Researcher: This site on the acyl-CoA thioester hydrolase from Candidatus Kryptonia mixes nonpolar side chains with exposed backbone and positive charges. How does a minibinder cover such a surface without leaving polar groups stranded?

The target sequence is: MNQAEINAEKFKFKIQVQVRSFDLDSYGIVHNSVYLKYFEIARTEYIRQALGIDPGRFFTDFYFVLAKNVCNYITPARFDEILDIYTRVTRVGNSSFEMEYLIEESKTKRTVATGETVIVLLNRETFKPEPIPESVRELIFKFEGNTVLTK

The starting 66-residue binder is: MLTEETAKKIGKELFGDDYEFEELYPDDLDDDILYIVTYKTKNGKKVIVFFLQNKDKLTLLNVKEE

The predicted pose of the binder on its target:
């Protein structure tokens, strides 16, 4: 992955989280697995705030699975730091979409982590891929604009 | 490019005779292709295998069971 291509200027959406004591590992830094939870929190808030969809209803109506989940650990985060978690949709397929993440420490803008996920919509009963609903696709395109690749 | 023939061979390699190929779904993701491959067990449960094709490289991404 090319770290130089991921910067905050590419994102229209972010949330903030405060590092909590139980996020830490035995060395006093955020456990590597916790960053995946930060990505999930950011995804949920993207659905709520960027797309305007109630996440409870969204996850009840639609069954999404992760095909790919990547986290690059750039610098450690420590207790009581405030992290900006930037999130955007970068690519949309028929049944799938890709999201990109950037985590910065809020005061210094130090890059803490980057990531990407590929997410697939399935029919819950058949366990087969389904097309992303046009209404959801339109909301993503409306929010992200011409930076989303839909080939 | 992942074909049904190759998907069947991969399924046998991964799961032996306990699974059989169901269907292959190519999903264009810009210049990449996400291949979503479904298999069924003898008990009727399903398995999905995800591959990403980037140019001439095919990478196994993940395996999900129902």
């Amino acid at each position: 992955m090319n770290q130089a291509e991921i910067n905050a200027e590419k994102f229209k959406f972010k949330i903030q989280v405060q590092v909590r004591s139980f996020d830490l590992d035995s060395y006093g830094i955020v456990h590597n697995s916790v960053y995946l939870k930060y990505f999930e929190i950011a995804r949920t808030e993207y659905i709520r705030q960027a797309l305007g969809i109630d996440p409870g209803r969204f996850f009840t109506d639609f069954y999404f699975v992760l095909a790919k989940n990547v986290c690059n650990y750039i610098t450690p985060a420590r207790f009581d730091e405030i992290l900006d978690i930037y999130t955007r949709v970068t690519r949309v397929g028929n049944s799938s979409f890709e999201m990109e993440y950037l985590i910065e420490e809020s005061k210094t803008k130090r890059t803490v982590a980057t990531g990407e996920t590929v997410i697939v919509l399935l029919n819950r009963e058949t366990f087969k891929p389904e097309p992303i609903p046009e209404s959801v696709r339109e909301l993503i395109f409306k929010f992200e604009g011409n930076t989303v690749l839909t080939k | 490019m992942l074909t049904e023939e190759t998907a069947k061979k991969i399924g046998k390699e991964l799961f032996g005779d306990d699974y059989e190929f169901e269907e292959l779904y190519p999903d264009d993701l810009d210049d990449d292709i996400l291949y979503i491959v479904t298999y069924k067990t003898k008990n009727g449960k399903k398995v999905i295998v995800f591959f990403l094709q980037n140019k001439d490289k095919l990478t196994l991404l993940n395996v999900k069971e129902e």

Modeller: We can compare each variant with the reference, the best design so far. The structures are computed, and every outcome reflects a predicted interface rather than a measured affinity.

Researcher: The first round makes the binder replacements Y25F, D30G and K64I. Tyr25 rests on target Lys128 and Pro129, Asp30 meets target Arg91 and Leu149, and Lys64 grazes target Val65 and Phe127. What happens?

Modeller: Predicted affinity increases, and this becomes the reference. Phe25 keeps the same partners, Gly30 largely withdraws, and Ile64 settles against target Val65 and Phe127. Closer packing or a more adaptable loop may help, but neither is isolated.

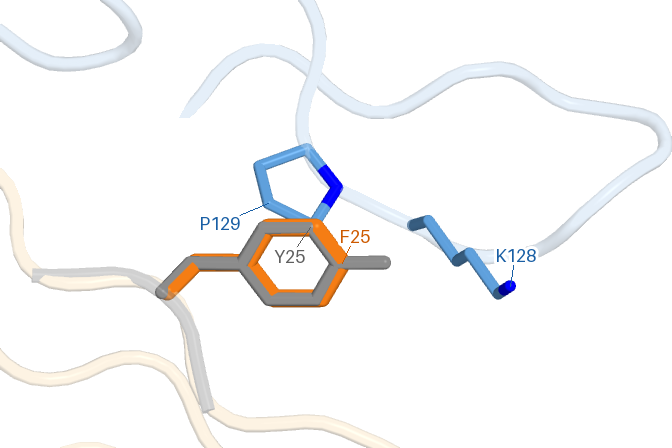
Y25F beside target Lys128 and Pro129, with the old side chain gray, the new one orange and target residues blue. Only one of the repeated predictions is pictured each time, with dashes for its possible hydrogen bonds; only those that persist from model to model count as bonds in the text.

Researcher: What about E22D, F25L, L29K and F50I? Glu22 brushes target Lys128, while Phe25 covers it and Pro129. Leu29 makes a backbone hydrogen bond to target Arg91 and contacts Val92 and Val118. Phe50 covers target Val65, Ala67 and Val120.

Modeller: The predicted effect is strongly negative. No reliable binding arrangement emerges. Losing two aromatic rings and putting charge beside valines could each be costly.

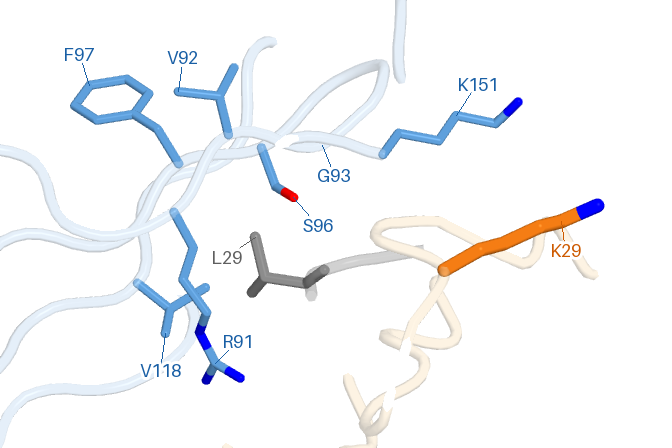
L29K, laid onto the earlier pose, near target Arg91, Val92 and Val118.

Researcher: Next come D27M, D28P and L34A. Asp27 lies against target Gly93 and Asn94, hydrogen bonding to the backbone of Asn94, Ser95 and Ser96 and to the Ser96 side chain. Asp28 touches target Lys151, and Leu34 skims target Ser96, Val118 and Val120.

Modeller: Predicted affinity decreases sharply, and the binder's placement is uncertain. Methionine cannot reproduce the carboxylate's hydrogen bonds, and proline may distort the strand.

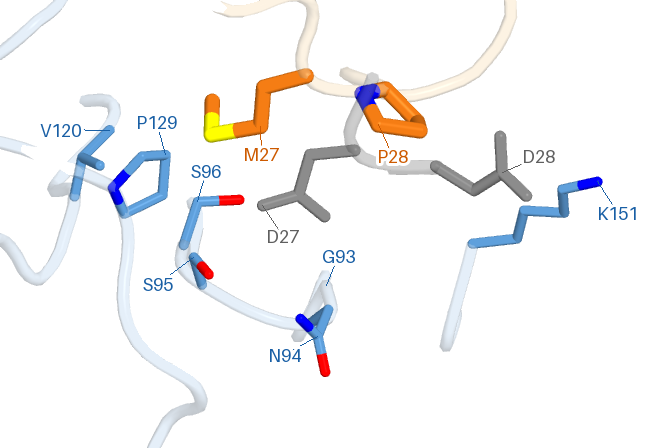
D27M and D28P with target Asn94, Ser95, Ser96 and Lys151.

Researcher: And L29H, K46S and E66M? Leu29 sits on target Arg91, Val92 and Val118. Lys46 hydrogen bonds to the target's Thr126 backbone and, like Glu66, touches target Phe127.

Modeller: This round has a large negative predicted effect. His29 contacts target Arg91, Glu98 and Val118 without the backbone bond, Ser46 loses its bond too, and Met66 adds target Tyr63. The salt bridge from binder Asp32 to target Arg91 also disappears. These lost polar links may explain the drop.

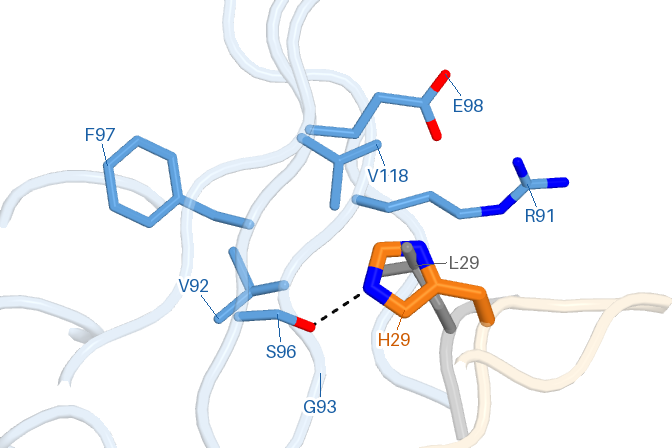
L29H among target Arg91, Val92, Glu98 and Val118.

Researcher: How do F25W, L29V and E66Q fare? On the target, Phe25 touches Lys128 and Pro129, Leu29 holds the Arg91 region, and Glu66 meets Phe127.

Modeller: Predicted affinity decreases greatly. Trp25 and Gln66 keep those partners, but Val29 loses the backbone bond and trades target Val118 for Leu149. Binder Ile36 leaves target Val120. Valine may lack leucine's reach, though tryptophan's bulk could also matter.

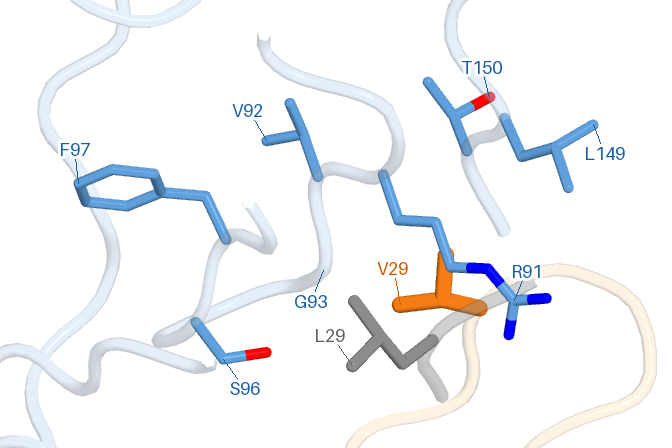
L29V near target Arg91, Val92 and Leu149.

Researcher: Consider D28K, F51Y, D56G and E66Q. Asp28 contacts target Lys151 and Glu66 contacts target Phe127, while Phe51 and Asp56 have no lasting partner there.

Modeller: Predicted affinity is essentially unchanged, so the reference stays. Lys28 only grazes target Val92, Gly93 and Asn94, Gln66 keeps its contact, and the other two remain uninvolved. These positions seem tolerant of such changes.

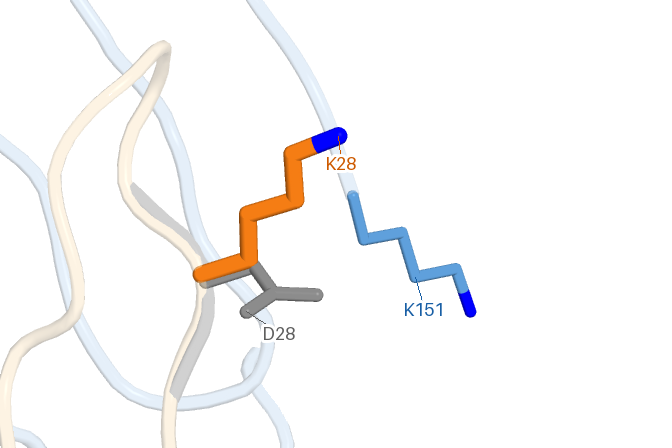
D28K with target Lys151.

Researcher: Then M1S, D28E, T38V and E66Q? Met1 makes no steady contact, Thr38 brushes target Phe127 and Lys128, and Asp28 and Glu66 sit as before.

Modeller: The predicted effect is positive, and all four carry forward. Glu28 lightly touches target Val92, Gly93 and Asn94, while the others behave like their predecessors. Binder Lys46 now lies near the like charge of target Lys128. The contacts do not explain the gain.

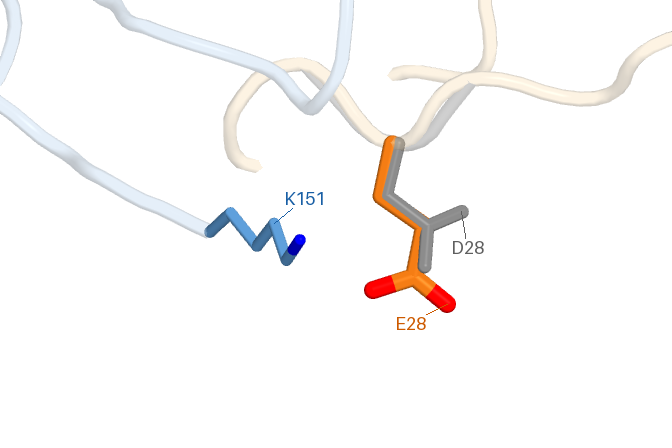
D28E with target Lys151.

Researcher: What follows from D27P, D32T and L61N? Asp27 bonds to the target's Asn94 to Ser96 stretch, Asp32 pairs with target Arg91, and Leu61 leans on target Lys68.

Modeller: A steep decrease in predicted affinity. Pro27 disengages, Thr32 loses the salt bridge, and Asn61 hardly reaches target Ala67 and Lys68. Binder Leu29 and Lys46 also lose their hydrogen bonds. Binder Glu28 picks up bonds to the target's Asn94 and Ser95 backbone, apparently too little compensation.

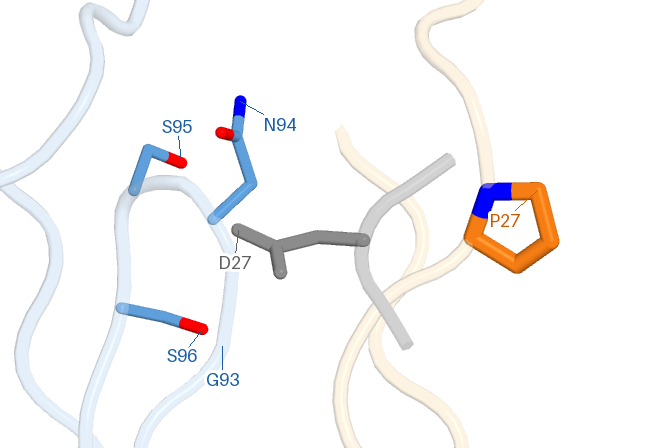
D27P beside target Gly93, Asn94, Ser95 and Ser96.

Researcher: Take D27N, F50V, I64V and Q66K. Asp27 holds that same stretch, Phe50 covers target Val65, Ala67 and Val120, Ile64 meets target Val65 and Phe127, and Gln66 shares that ring.

Modeller: The predicted effect is heavily negative, with no dependable pose to inspect. Both valines offer less nonpolar surface, and asparagine lacks the charge that suits backbone NH groups. Either loss could contribute.

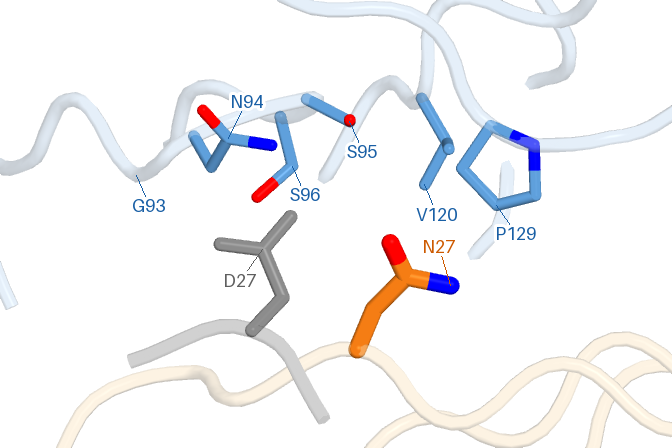
D27N near target Asn94, Ser95 and Ser96.

Researcher: What of K46P, V47A and I48V? Lys46 bonds to the target's Thr126 backbone and touches Phe127, close to Lys128. Val47 grazes target Phe127, and Ile48 contacts target Leu122 and Phe127.

Modeller: Predicted affinity increases, giving a new reference. Pro46 rests on target Thr126 and Phe127 without the hydrogen bond, Ala47 still grazes that ring, and Val48 retains only Phe127. Binder Val38 and Leu61 gain packing on target Lys128 and Ala67, respectively. Less charge repulsion and a closer fit may outweigh the losses.

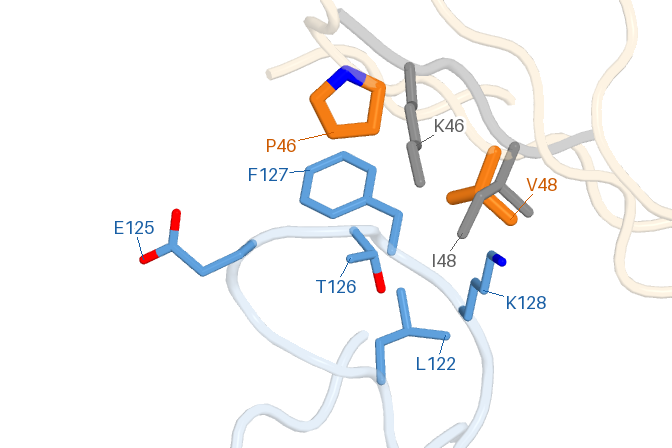
K46P and I48V with target Leu122, Thr126, Phe127 and Lys128.

Researcher: And T41D, F51Y and E65K? Thr41 and Phe51 lack steady contacts, and binder Glu65 just reaches target Phe127.

Modeller: The predicted effect is neutral, and the reference stands. Lys65 keeps that faint contact, Asp41 and Tyr51 gain none, and binder Lys40 now touches target Thr126. The replacements are probably too peripheral to matter.

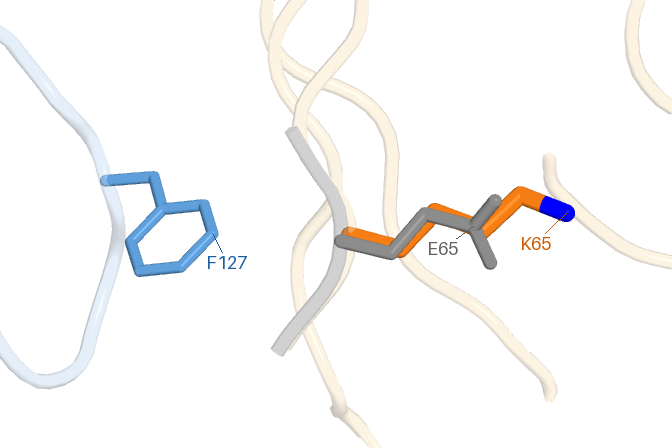
E65K beside target Phe127.

Researcher: Next are D27F, L61V and E65M. Asp27 has its hydrogen bond network, Leu61 spans target Ala67 and Lys68, and Glu65 skims target Phe127.

Modeller: Predicted affinity decreases substantially. Phe27 abandons the network for target Pro129, Val61 merely brushes target Ala67, and Met65 stays marginal. Binder Leu29 loses its backbone bond. New packing elsewhere, including binder Leu52 on target Lys68, seems unable to replace the polar anchoring.

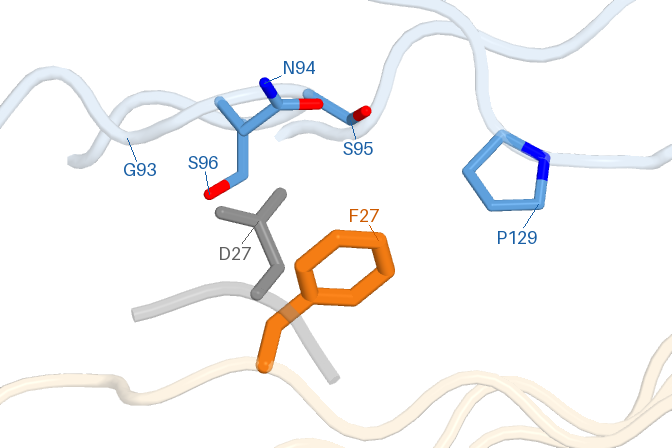
D27F with target Asn94, Ser96 and Pro129.

Researcher: How about E22W, E28Y, V38D and N62I? Glu22 forms a salt bridge with target Lys128, which Val38 also touches. Glu28 now meets target Lys151, and Asn62 bonds to the target's Leu66 backbone while contacting Ala67.

Modeller: The predicted effect is negative and large. Trp22 lies on target Thr126 and Lys128 without a salt bridge, Tyr28 makes only light contacts, and Ile62 keeps its packing but loses the bond. Asp38 touches target Lys128 without pairing with it. Giving up two polar links is a plausible cause.

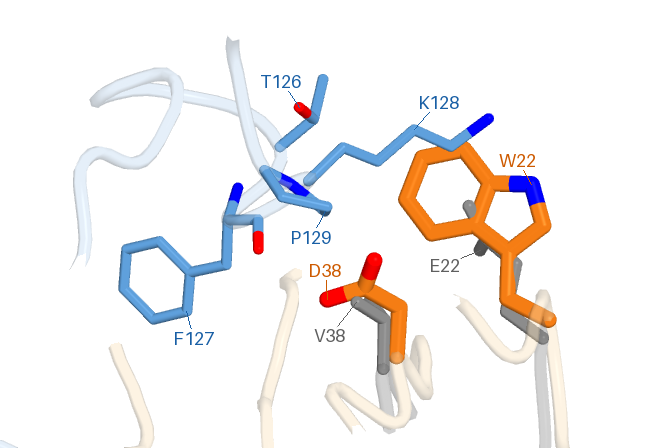
V38D and E22W near target Thr126, Phe127 and Lys128.

Researcher: F25Y, E28D and P46K restore starting residues. Phe25 contacts target Lys128 and Pro129, Glu28 target Lys151, and Pro46 target Thr126 and Phe127. What results?

Modeller: Predicted affinity decreases. All three keep their partners, while binder Val38 shifts from target Lys128 to Phe127, and binder Gln66 gains bonds to the target's Arg124 and Glu125 backbone. These contacts offer no clear explanation.

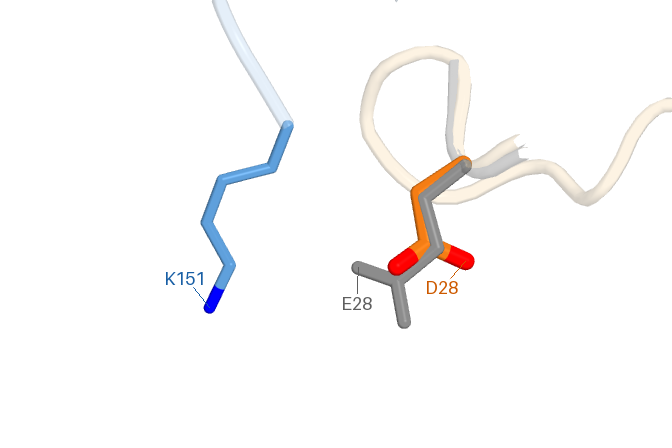
E28D beside target Lys151.

Researcher: And T6E, F25Y and I64K? Thr6, in the helix, has no steady target contact, Phe25 sits as before, and Ile64 covers target Val65 and Phe127.

Modeller: Predicted affinity holds about level, leaving the reference in place. Glu6 stays uninvolved and Tyr25 keeps its partners. Lys64 retains the packing and hydrogen bonds to target Tyr63, while binder Glu23 loses a salt bridge to target Lys128. Tyrosine thus looks tolerable, which points tentatively to position 28 or 46 in the previous round. Nor does isoleucine seem essential at 64.

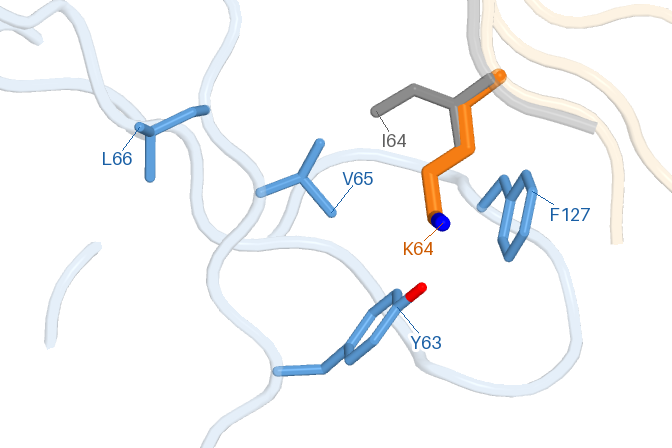
I64K with target Tyr63, Val65 and Phe127.

Researcher: What do G30S, V38E, F50W and E65D do? Gly30 brushes target Arg91 and Leu149, Val38 meets target Lys128, Phe50 covers its nonpolar patch, and Glu65 grazes target Phe127.

Modeller: They have a strongly negative predicted effect, and the binder cannot be placed with confidence. Tryptophan may be too large for the patch, although the other replacements could share responsibility.

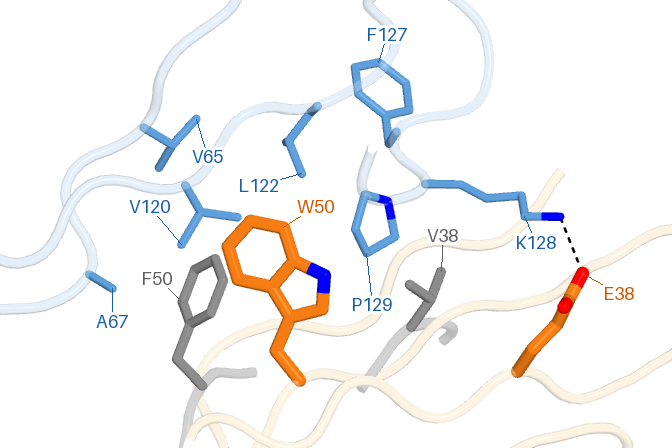
F50W and V38E near target Val65, Ala67, Val120 and Lys128.

Researcher: Consider F50Y, L61K and Q66V. Phe50 lies on target Val65, Ala67 and Val120, Leu61 on target Ala67 and Lys68, and Gln66 on target Phe127.

Modeller: Predicted affinity decreases by a wide margin. Tyr50 and Val66 keep those partners, but Lys61 loses target Ala67 and brings its charge beside Lys68. Repulsion may hurt, as may burying tyrosine's hydroxyl on a nonpolar surface.

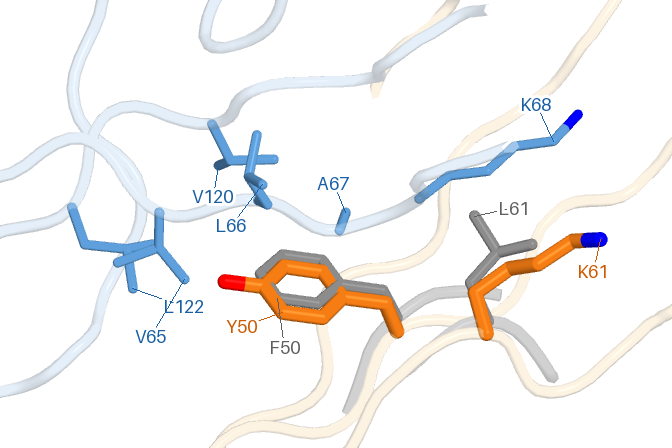
F50Y and L61K with target Val65, Ala67, Lys68 and Val120.

Researcher: What about D27H, V48Y, F50H and N62V? Asp27 and Asn62 both bond to target backbone, Val48 touches target Phe127, and Phe50 occupies its patch.

Modeller: The predicted effect is severely negative, and no trustworthy arrangement appears. Histidine probably substitutes poorly for both the carboxylate and the nonpolar ring, valine's side chain cannot hydrogen bond, and Tyr48 may crowd the interface.

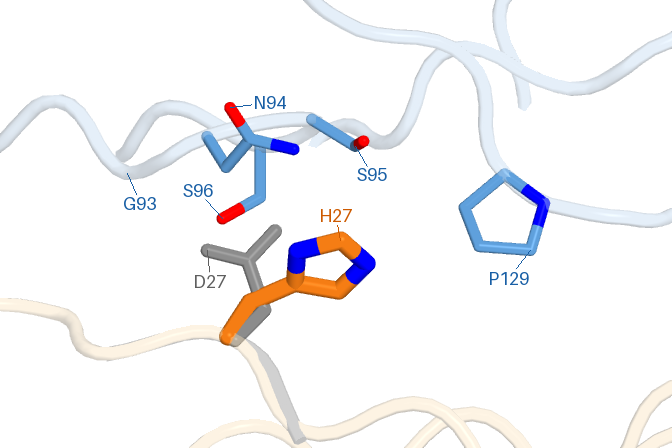
D27H, laid onto the earlier pose, near target Asn94, Ser95 and Ser96.

Researcher: Which design comes out best overall?

Modeller: The reference from round ten, carrying M1S, Y25F, D28E, D30G, T38V, K46P, V47A, I48V, K64I and E66Q. Its predicted affinity is far above the start's, and its interface is modelled with confidence.

Its sequence is: SLTEETAKKIGKELFGDDYEFEELFPDELGDDILYIVVYKTKNGKPAVVFFLQNKDKLTLLNVIEQ

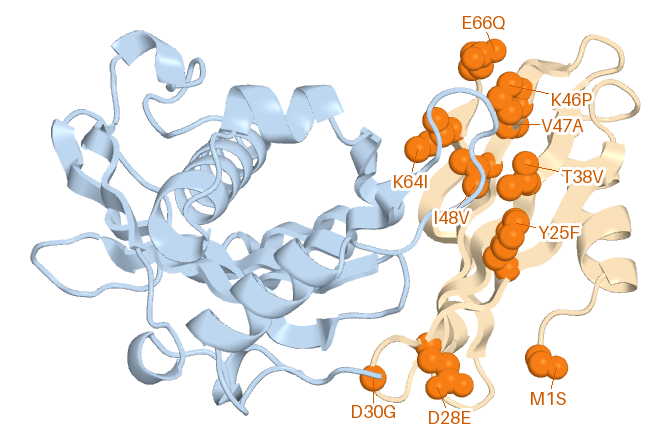
The final complex, with the target pale blue, the binder pale orange and side chains that differ from the start as orange spheres.

Researcher: So what does this target want from a binder?

Modeller: The predictions favor nonpolar packing bordered by precise polar anchors, although grouped replacements leave individual contributions uncertain. Binder Asp27 supplies a short carboxylate for the target's Asn94 to Ser96 backbone, and binder Asn62 supplies an amide for the backbone of target Leu66. Phe50 offers a plain aromatic ring to target Val65, Ala67 and Val120. Leucine suits position 29, against target Arg91, Val92 and Val118, and position 61, against target Ala67 and Lys68.

Acidic residues at binder positions 22, 23 and 32 pair with target Lys128 and Arg91. Along the target's Thr126 to Pro129 loop, the predictions favor compact Val38, Pro46 and Val48, with phenylalanine or possibly tyrosine at 25. They argue against replacing Asp27, resizing Phe50 or making it polar, shortening the two leucines or making them polar, and placing positive charge beside target Lys68 or Lys128.